Changing a minibinder against a Ysc84 actin-binding domain-containing protein

Our target is a Ysc84 actin-binding domain-containing protein from Phycisphaerales.

The target sequence, possibly a single domain: MKKQMKAVLGLGVLGAGLGGCAATGLTPEAYEITKAECQATVTHLSNTEIEFDGLVKSSHAWAVFPGEFSGIHYIVGGGGSDGLIYNNSGEVLGYSRHARINLGLGFFGQYADFVIFFPNEEALNAFQEGNWSVGGEAGWGILGLAASGQQSFTEVHEFVSDPRSGGGAGVYLTFDNFSYNDIDTAMSE

The starting minibinder: MIKYFKVTINDGDKEYRAVVSIPSNFSIKAKDSPGTKIEIEEIDEKEYWEEKLKILRERYPDFKIQ

The predicted pose of the binder on its target:
């Protein structure tokens, strides 16, 4: 067996699949709750993170995922959340479901908010065209290194994480999937 | 299909609650870490949204929900 890192990643992708939930089944009540969560989170980050307002202003669009939990028990774990995507004017563009798989060794749980900033239309379009997936590198990516402040994905987006609670230690890879639909489609399908 | 979970995190003197939605072919597990106790309970969709609203109000008691 060649370099075990690639074999682990390949096995993880094959076994679980990075399939997420489609961004559908959004009831009017769920949408109102999600909007309120996102608005409260944005207000909180604007008041507590000195760079947040500048990132919003400089971005083409941005997505907010309030209250994501992620955890691991020995070898496998996961998490997920719902989020809304906003244009630069603060209007809601759509709805996203986020699913995560953690593979590695660890004993922890983490509960945090985060925001993805899309620097341009191309980045936003890539996200909107469907099941956007991010495969983990060993110990990097979205996992474990998320703390208060900014983290960057390469190329086309950045995100900010605001930990609410949690702790522990581990070494693991994260695999993330984001689905997307406009609000009308999310509510009708 | 989606599964829903309620997660309770006890961090010494404080208790936090979180809710999770994931694809039905996924599962989440977490184990206590030093200083942190984590419990996970599967819940239905109705309880998921009720808990999200309760958590929102607890975390942001001064925020006016519009």
């Amino acid at each position: 067996m060649k370099k075990q890192m690639k074999a682990v990643l390949g096995l993880g992708v094959l076994g679980a699949g990075l399939g997420g939930c489609a961004a559908t089944g959004l009831t009017p009540e769920a949408y109102e709750i999600t909007k309120a969560e996102c608005q409260a989170t944005v207000t909180h980050l604007s008041n507590t993170e000195i760079e947040f307002d500048g990132l919003v202003k400089s971005s083409h669009a941005w997505a907010v995922f309030p209250g994501e939990f992620s955890g691991i028990h020995y070898i496998v774990g996961g998490g997920g959340s719902d989020g809304l995507i906003y244009n630069n004017s603060g209007e809601v563009l759509g709805y996203s479901r986020h699913a995560r798989i953690n593979l590695g060794l660890g004993f922890f749980g983490q509960y945090a908010d985060f925001v993805i900033f899309f620097p341009n239309e191309e980045a936003l379009n890539a996200f909107q065209e469907g099941n956007w997936s991010v495969g983990g590198e060993a110990g990097w990516g979205i996992l474990g290194l998320a703390a208060s402040g900014q983290q960057s994905f390469t190329e086309v987006h950045e995100f900010v994480s605001d930990p609410r609670s949690g702790g522990g230690a581990g070494v693991y890879l994260t695999f993330d999937n984001f689905s997307y639909n406009d609000i009308d489609t999310a509510m009708s399908e | 299909m989606i599964k829903y979970f309620k997660v309770t995190i006890n961090d010494g003197d404080k208790e936090y609650r979180a809710v999770v939605s994931i694809p039905s072919n996924f599962s989440i597990k977490a184990k206590d870490s030093p200083g942190t106790k984590i419990e996970i309970e599967e819940i239905d969709e109705k309880e998921y949204w009720e808990e999200k609203l309760k958590i929102l109000r607890e975390r942001y008691p001064d925020f006016k929900i519009q």

Every verdict on binding comes from a predicted interface score, and the structures too are computed rather than measured.

We begin with F63N in the binder, and predicted binding is far weaker. F63, in a loop after the binder's helix, rests against the target's Q39 and A40. With asparagine there, the binder cannot be placed reliably. A small polar amide is probably a poor substitute for a ring covering this helical surface. We keep the starting design.

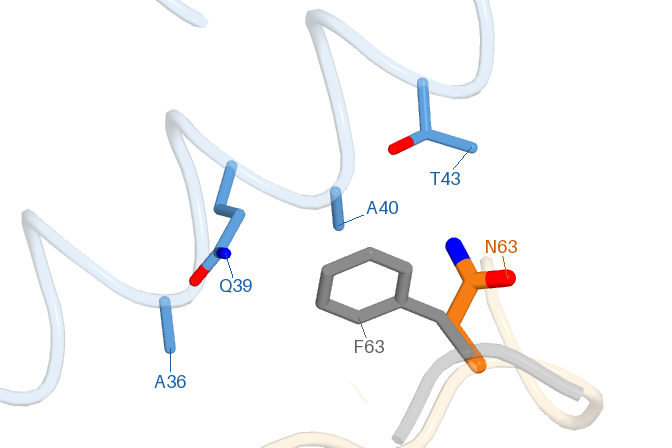
F63N beside target A36, Q39 and A40, with the old side chain gray, the new one orange and target residues blue. Dashes in these pictures mark polar contacts in a single prediction; a bond that most other predictions lack is treated as absent in the text.

Next is Y16E, on the second strand, which makes a far better predicted binder. Glutamate lies against target S165 just as tyrosine did, while the binder's neighboring R17 gains a backbone hydrogen bond to target Y111. Perhaps removing the bulky ring lets the strand settle closer. This becomes the best design so far.

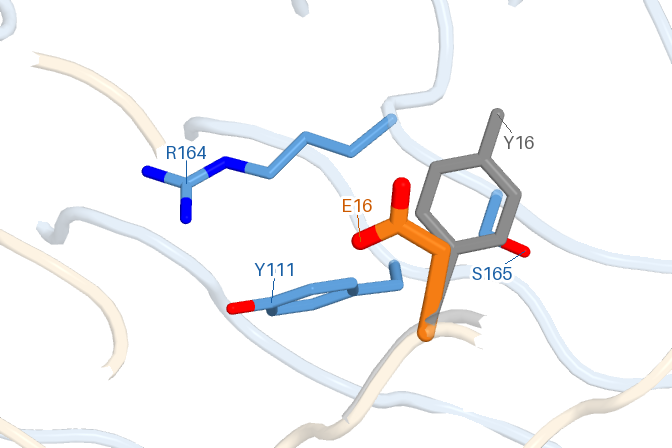
Y16E with target Y111, R164 and S165.

V20M, E45D and Q66S together are computed to be unfavorable. On the second strand, V20 fits against target F69, G79 and G80. Methionine keeps only F69, and binder R17 loses its hydrogen bond. The helix residue E45 and the terminal Q66 only graze the target, so I suspect the longer side chain at 20, though nothing isolates it.

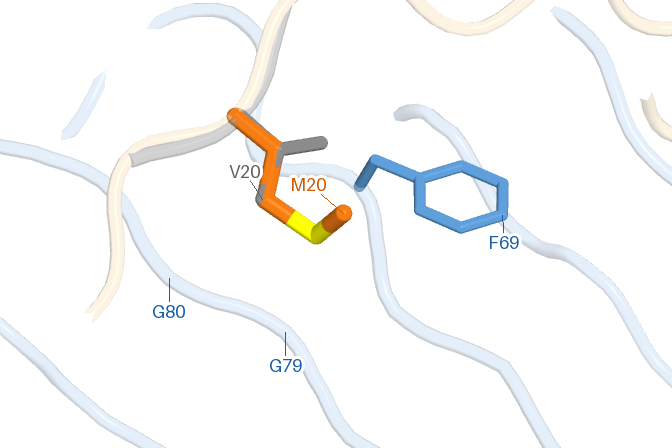
V20M with target F69, G79 and G80.

With E16H, A18I and K31N, predicted binding is about the same. H16 hydrogen-bonds to target Y111, I18 keeps alanine's partners, and the loop residue N31 hydrogen-bonds to target H73 and the backbone of I72. Binder R17 again loses its bond. The new contacts bring no net advantage, so we leave these changes behind.

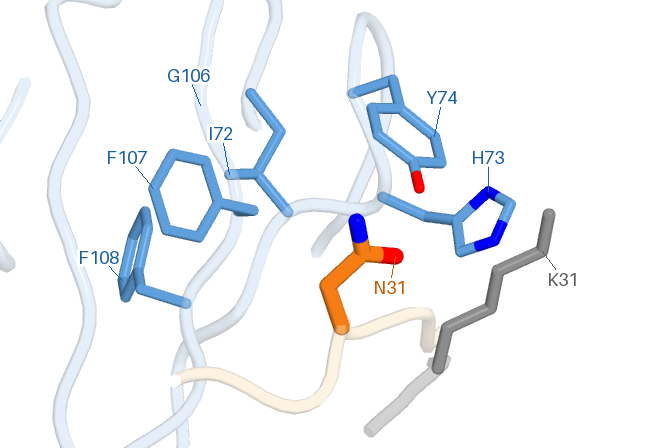
K31N near target I72, H73, Y74 and F107, with the old binder laid onto the new pose.

Now consider M1I, V20L and I22A, a design far inferior by the score. No dependable complex emerges. M1 and I22 made only glancing contact, whereas V20 sat against target F69, G79 and G80. Both longer replacements for V20 have now accompanied a loss, suggesting a tight space, although neither came alone.

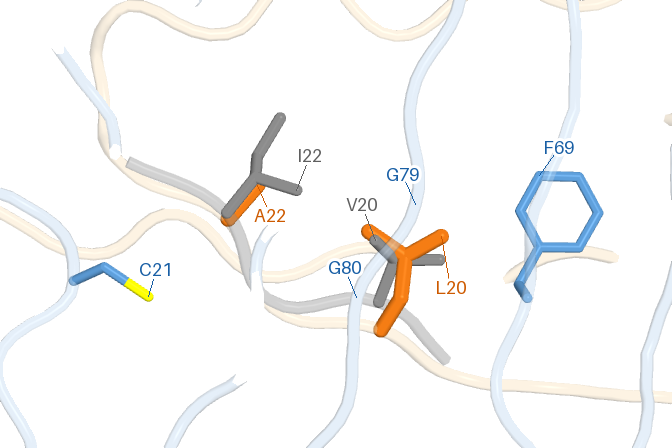
V20L and I22A with target C21, F69, G79 and G80.

S21A, K31Y and R59K give a much poorer predicted binder. Beforehand, the strand residue S21 hydrogen-bonds to target D82, K31 lies against target H73, and the helix residue R59 meets the similarly charged target R164. Afterward, the binder's position is too uncertain for contacts to tell us which change matters.

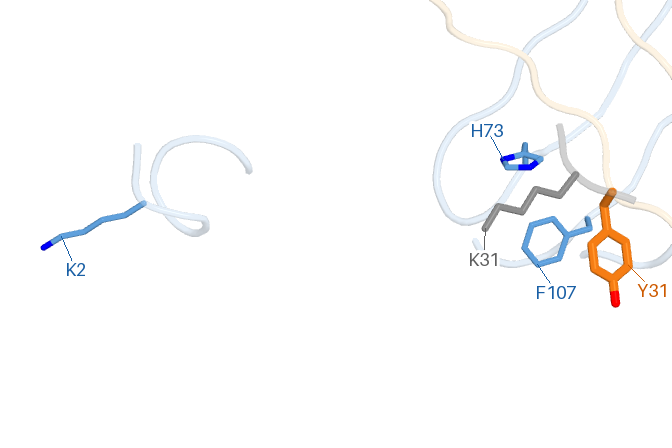
K31Y with target K2, H73 and F107.

When we combine K14E, A18M and F26Q, predicted binding is stronger. The binder shifts on the target. Its loop residue F26 had leaned on target L18 and I101, whereas Q26 meets L11 and hydrogen-bonds to the backbone of G79 and R100. An amide suits exposed backbone because it can both donate and accept hydrogen bonds. M18 keeps target Y111 but leaves F69, and K14E removes a positive charge near target R164. Elsewhere, binder S21 gains a hydrogen bond to target R97, and binder R59 a salt bridge to target D113. We cannot divide the credit, and all three changes carry forward.

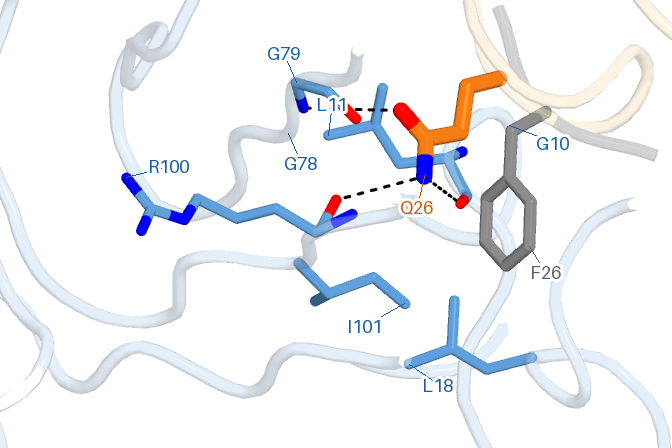
F26Q with target L11, L18, G79, R100 and I101.

W49Y, in the helix, is computed to be roughly neutral. Tyrosine covers target A30 and I33 as tryptophan did and adds a hydrogen bond to target D82, while binder K31 loses touch with target F107. Either ring seems to serve, and the best design so far stands.

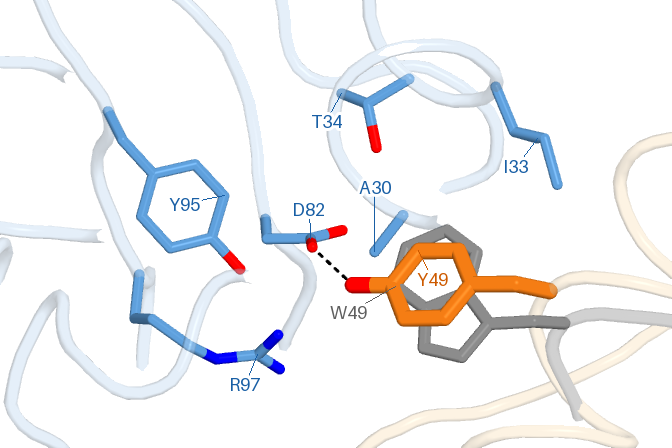
W49Y with target A30, I33 and D82.

Taking I28L, W49Y and L56V together leaves predicted binding essentially unchanged. On the third strand, residue 28 trades target F69 for L11, and Y49 again reaches target D82. In the helix, the shorter V56 keeps target E37 but loses A36, and binder R59 loses its salt bridge. Gains and losses may cancel, and we do not adopt this design.

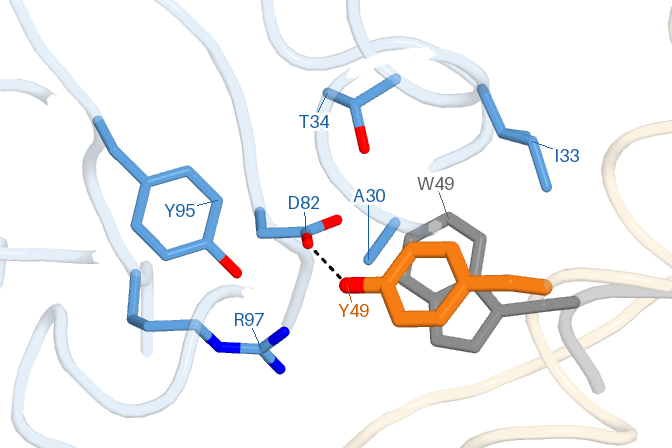
W49Y in the combined design, near target A30, I33 and D82.

The design with I2Q, M18A and I22L is inferior by the score. On the first strand, Q2 keeps target R97 but loses C21. A18 still meets target Y111, but L22 only brushes target G79, where isoleucine sat snugly. Binder Q26 exchanges its bonds to the target backbone at G79 and R100 for one at G17. That rearrangement may be the cost, but we cannot assign it to one change.

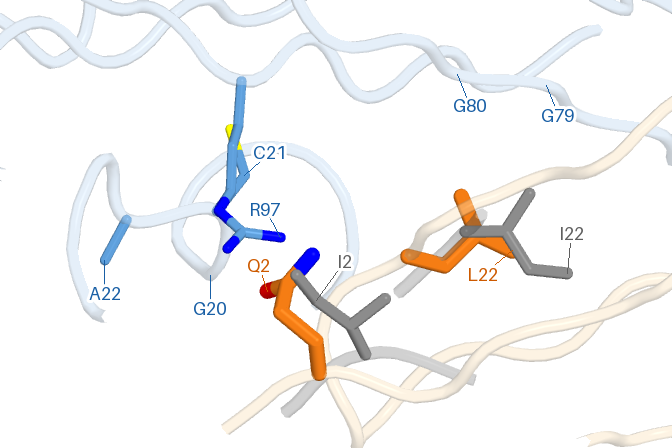
I2Q and I22L with target C21, G79, G80 and R97.

S21M gives a comparable predicted binder. Serine's hydrogen bonds to target R97 disappear, and methionine lies against target D82 instead. Those bonds are apparently replaceable, but with no gain we keep serine.

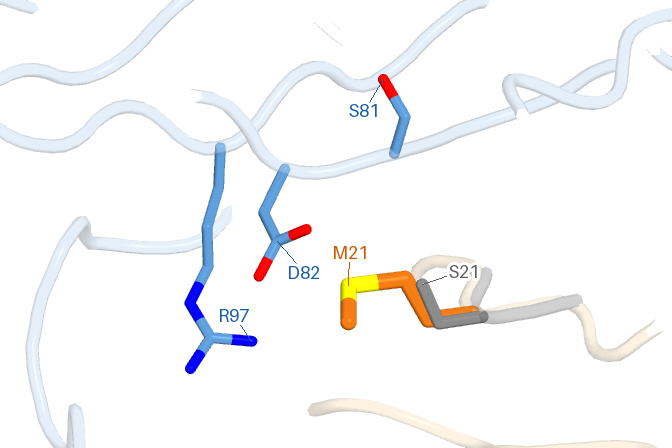
S21M with target S81, D82 and R97.

S21V, I55V and L56V are computed to be strongly unfavorable, and the binder has no trustworthy placement. S21V removes the hydroxyl beside target R97. I55 had only skimmed the target, and L56V was tolerated in an earlier combination. Valine is a poor helix former, so two in a row might unsettle the helix, but that is conjecture.

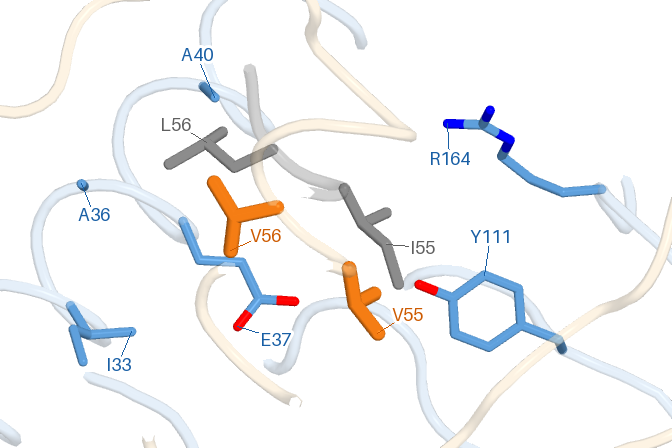
L56V and I55V with target A36, E37, Y111 and R164.

Now take V19A, I28L and W49Y, which are superior by the score. On the second strand, V19 hardly reached target Y111, while A19 makes a backbone hydrogen bond to it. L28 stays against target F69, Y49 bonds to target D82, and binder K52 gains a hydrogen bond to the backbone of target P66. Since I28L and W49Y brought no gain earlier, the smaller residue at 19 plausibly helps by letting the strand approach. That earlier pairing included L56V, however, so the comparison is imperfect. All three changes enter the best design so far.

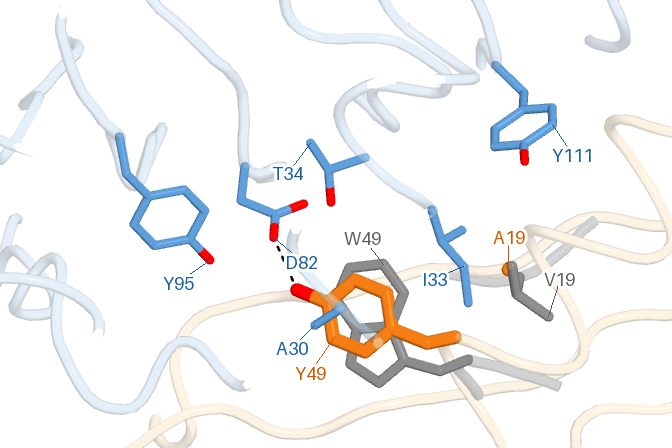
W49Y and V19A with target A30, I33, D82 and Y111.

With S27E, on the third strand, predicted binding hardly moves. Both side chains only skirt target G12 and L14, so the added charge seems to have little to act on. Serine stays.

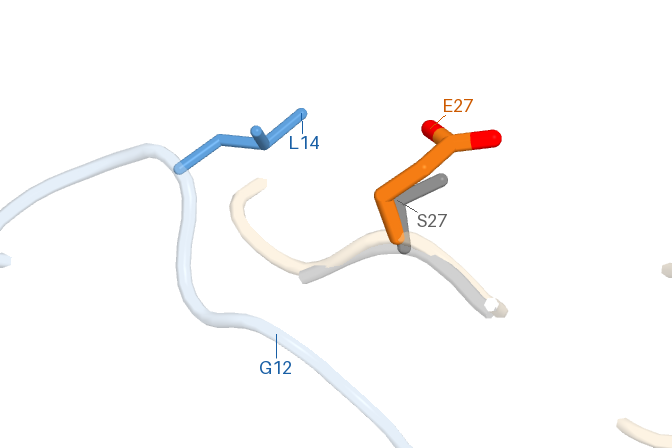
S27E with target G12 and L14.

A19V, S21K and Y60F make predicted binding much weaker. Restoring valine comes with loss of the backbone bond to target Y111. K21 forms a salt bridge with target D82, but gives up the hydrogen bonds to target R97 and puts a positive charge beside it. F60 keeps tyrosine's contacts with target A40 and H44, so the two strand changes are the likelier causes.

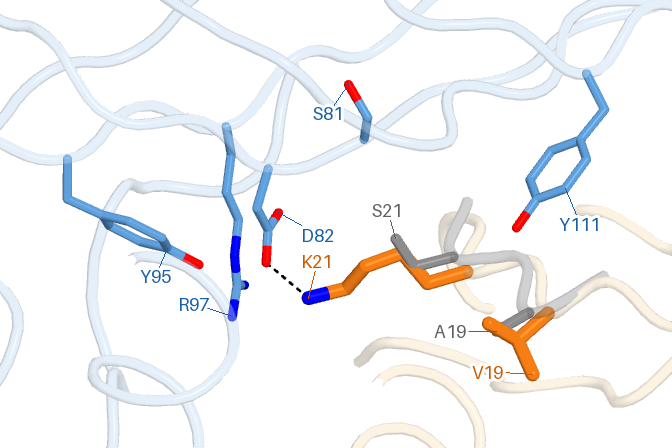
S21K and A19V with target D82, R97 and Y111.

Q66N, at the binder's tail, is about level by the score. Either amide makes only marginal contact with target E32, so length probably matters little here. We keep glutamine.

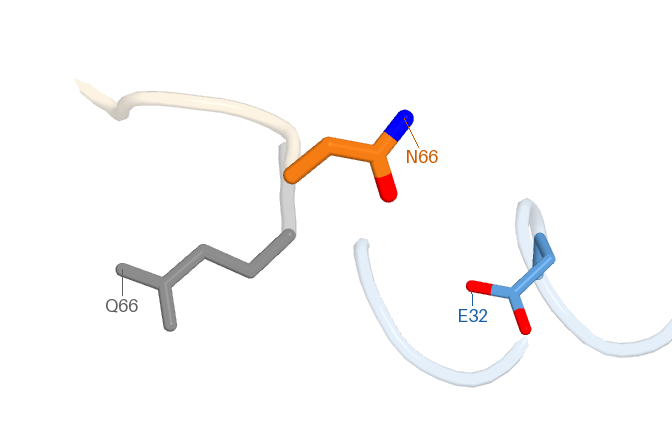
Q66N with target E32.

N25M, S27L and K52V produce a far poorer predicted binder, with no reliable complex. The loop residue N25 had hydrogen-bonded to the target backbone at A16 and G17, and K52 had paired with target E37 and the backbone of P66. Nonpolar side chains cannot make those bonds, which may explain the loss better than the change at the peripheral S27.

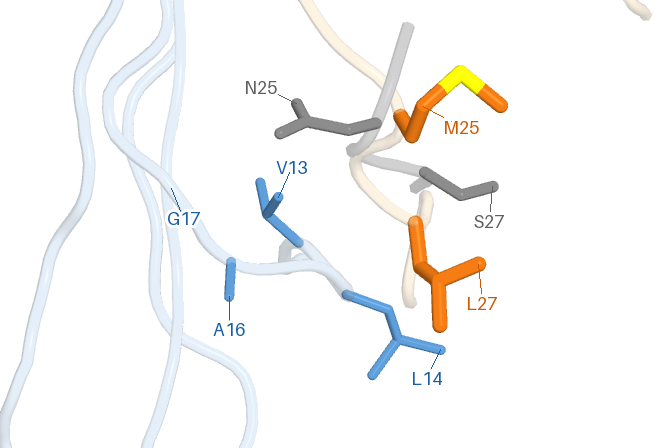
N25M and S27L near target V13, L14, A16 and G17, with the variant laid onto the earlier design's pose.

The overall best design therefore carries K14E, Y16E, A18M, V19A, F26Q, I28L and W49Y. Its predicted binding is far stronger than at the start, and its interface is modelled with confidence.

Its sequence: MIKYFKVTINDGDEEERMAVSIPSNQSLKAKDSPGTKIEIEEIDEKEYYEEKLKILRERYPDFKIQ

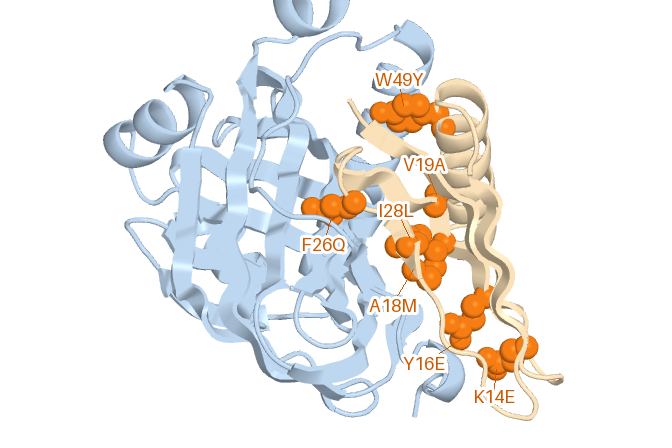
The final complex, with the target pale blue, the binder pale orange and side chains that differ from the start as orange spheres.

So what does this target want? The predictions favor a second strand lying close along target F69, G79, R97 and Y111. Glutamate rather than tyrosine at binder position 16 is the one isolated gain. Combined changes point toward alanine at 19, valine at 20 and isoleucine at 22, while 21 accepts serine or methionine. In the following loop, they favor amides at 25 and 26 that can bond to the target's backbone.

Against the target's helix, the predictions favor an aromatic ring at binder position 49, lysine at 52 facing target E37, and nonpolar cover from binder L53, L56, Y60 and especially F63. The clearest thing to avoid is asparagine at 63. With less certainty, because these changes came in groups, the predictions also argue against longer side chains at 20, lysine at 21, paired valines at 55 and 56, and nonpolar replacements at 25 and 52.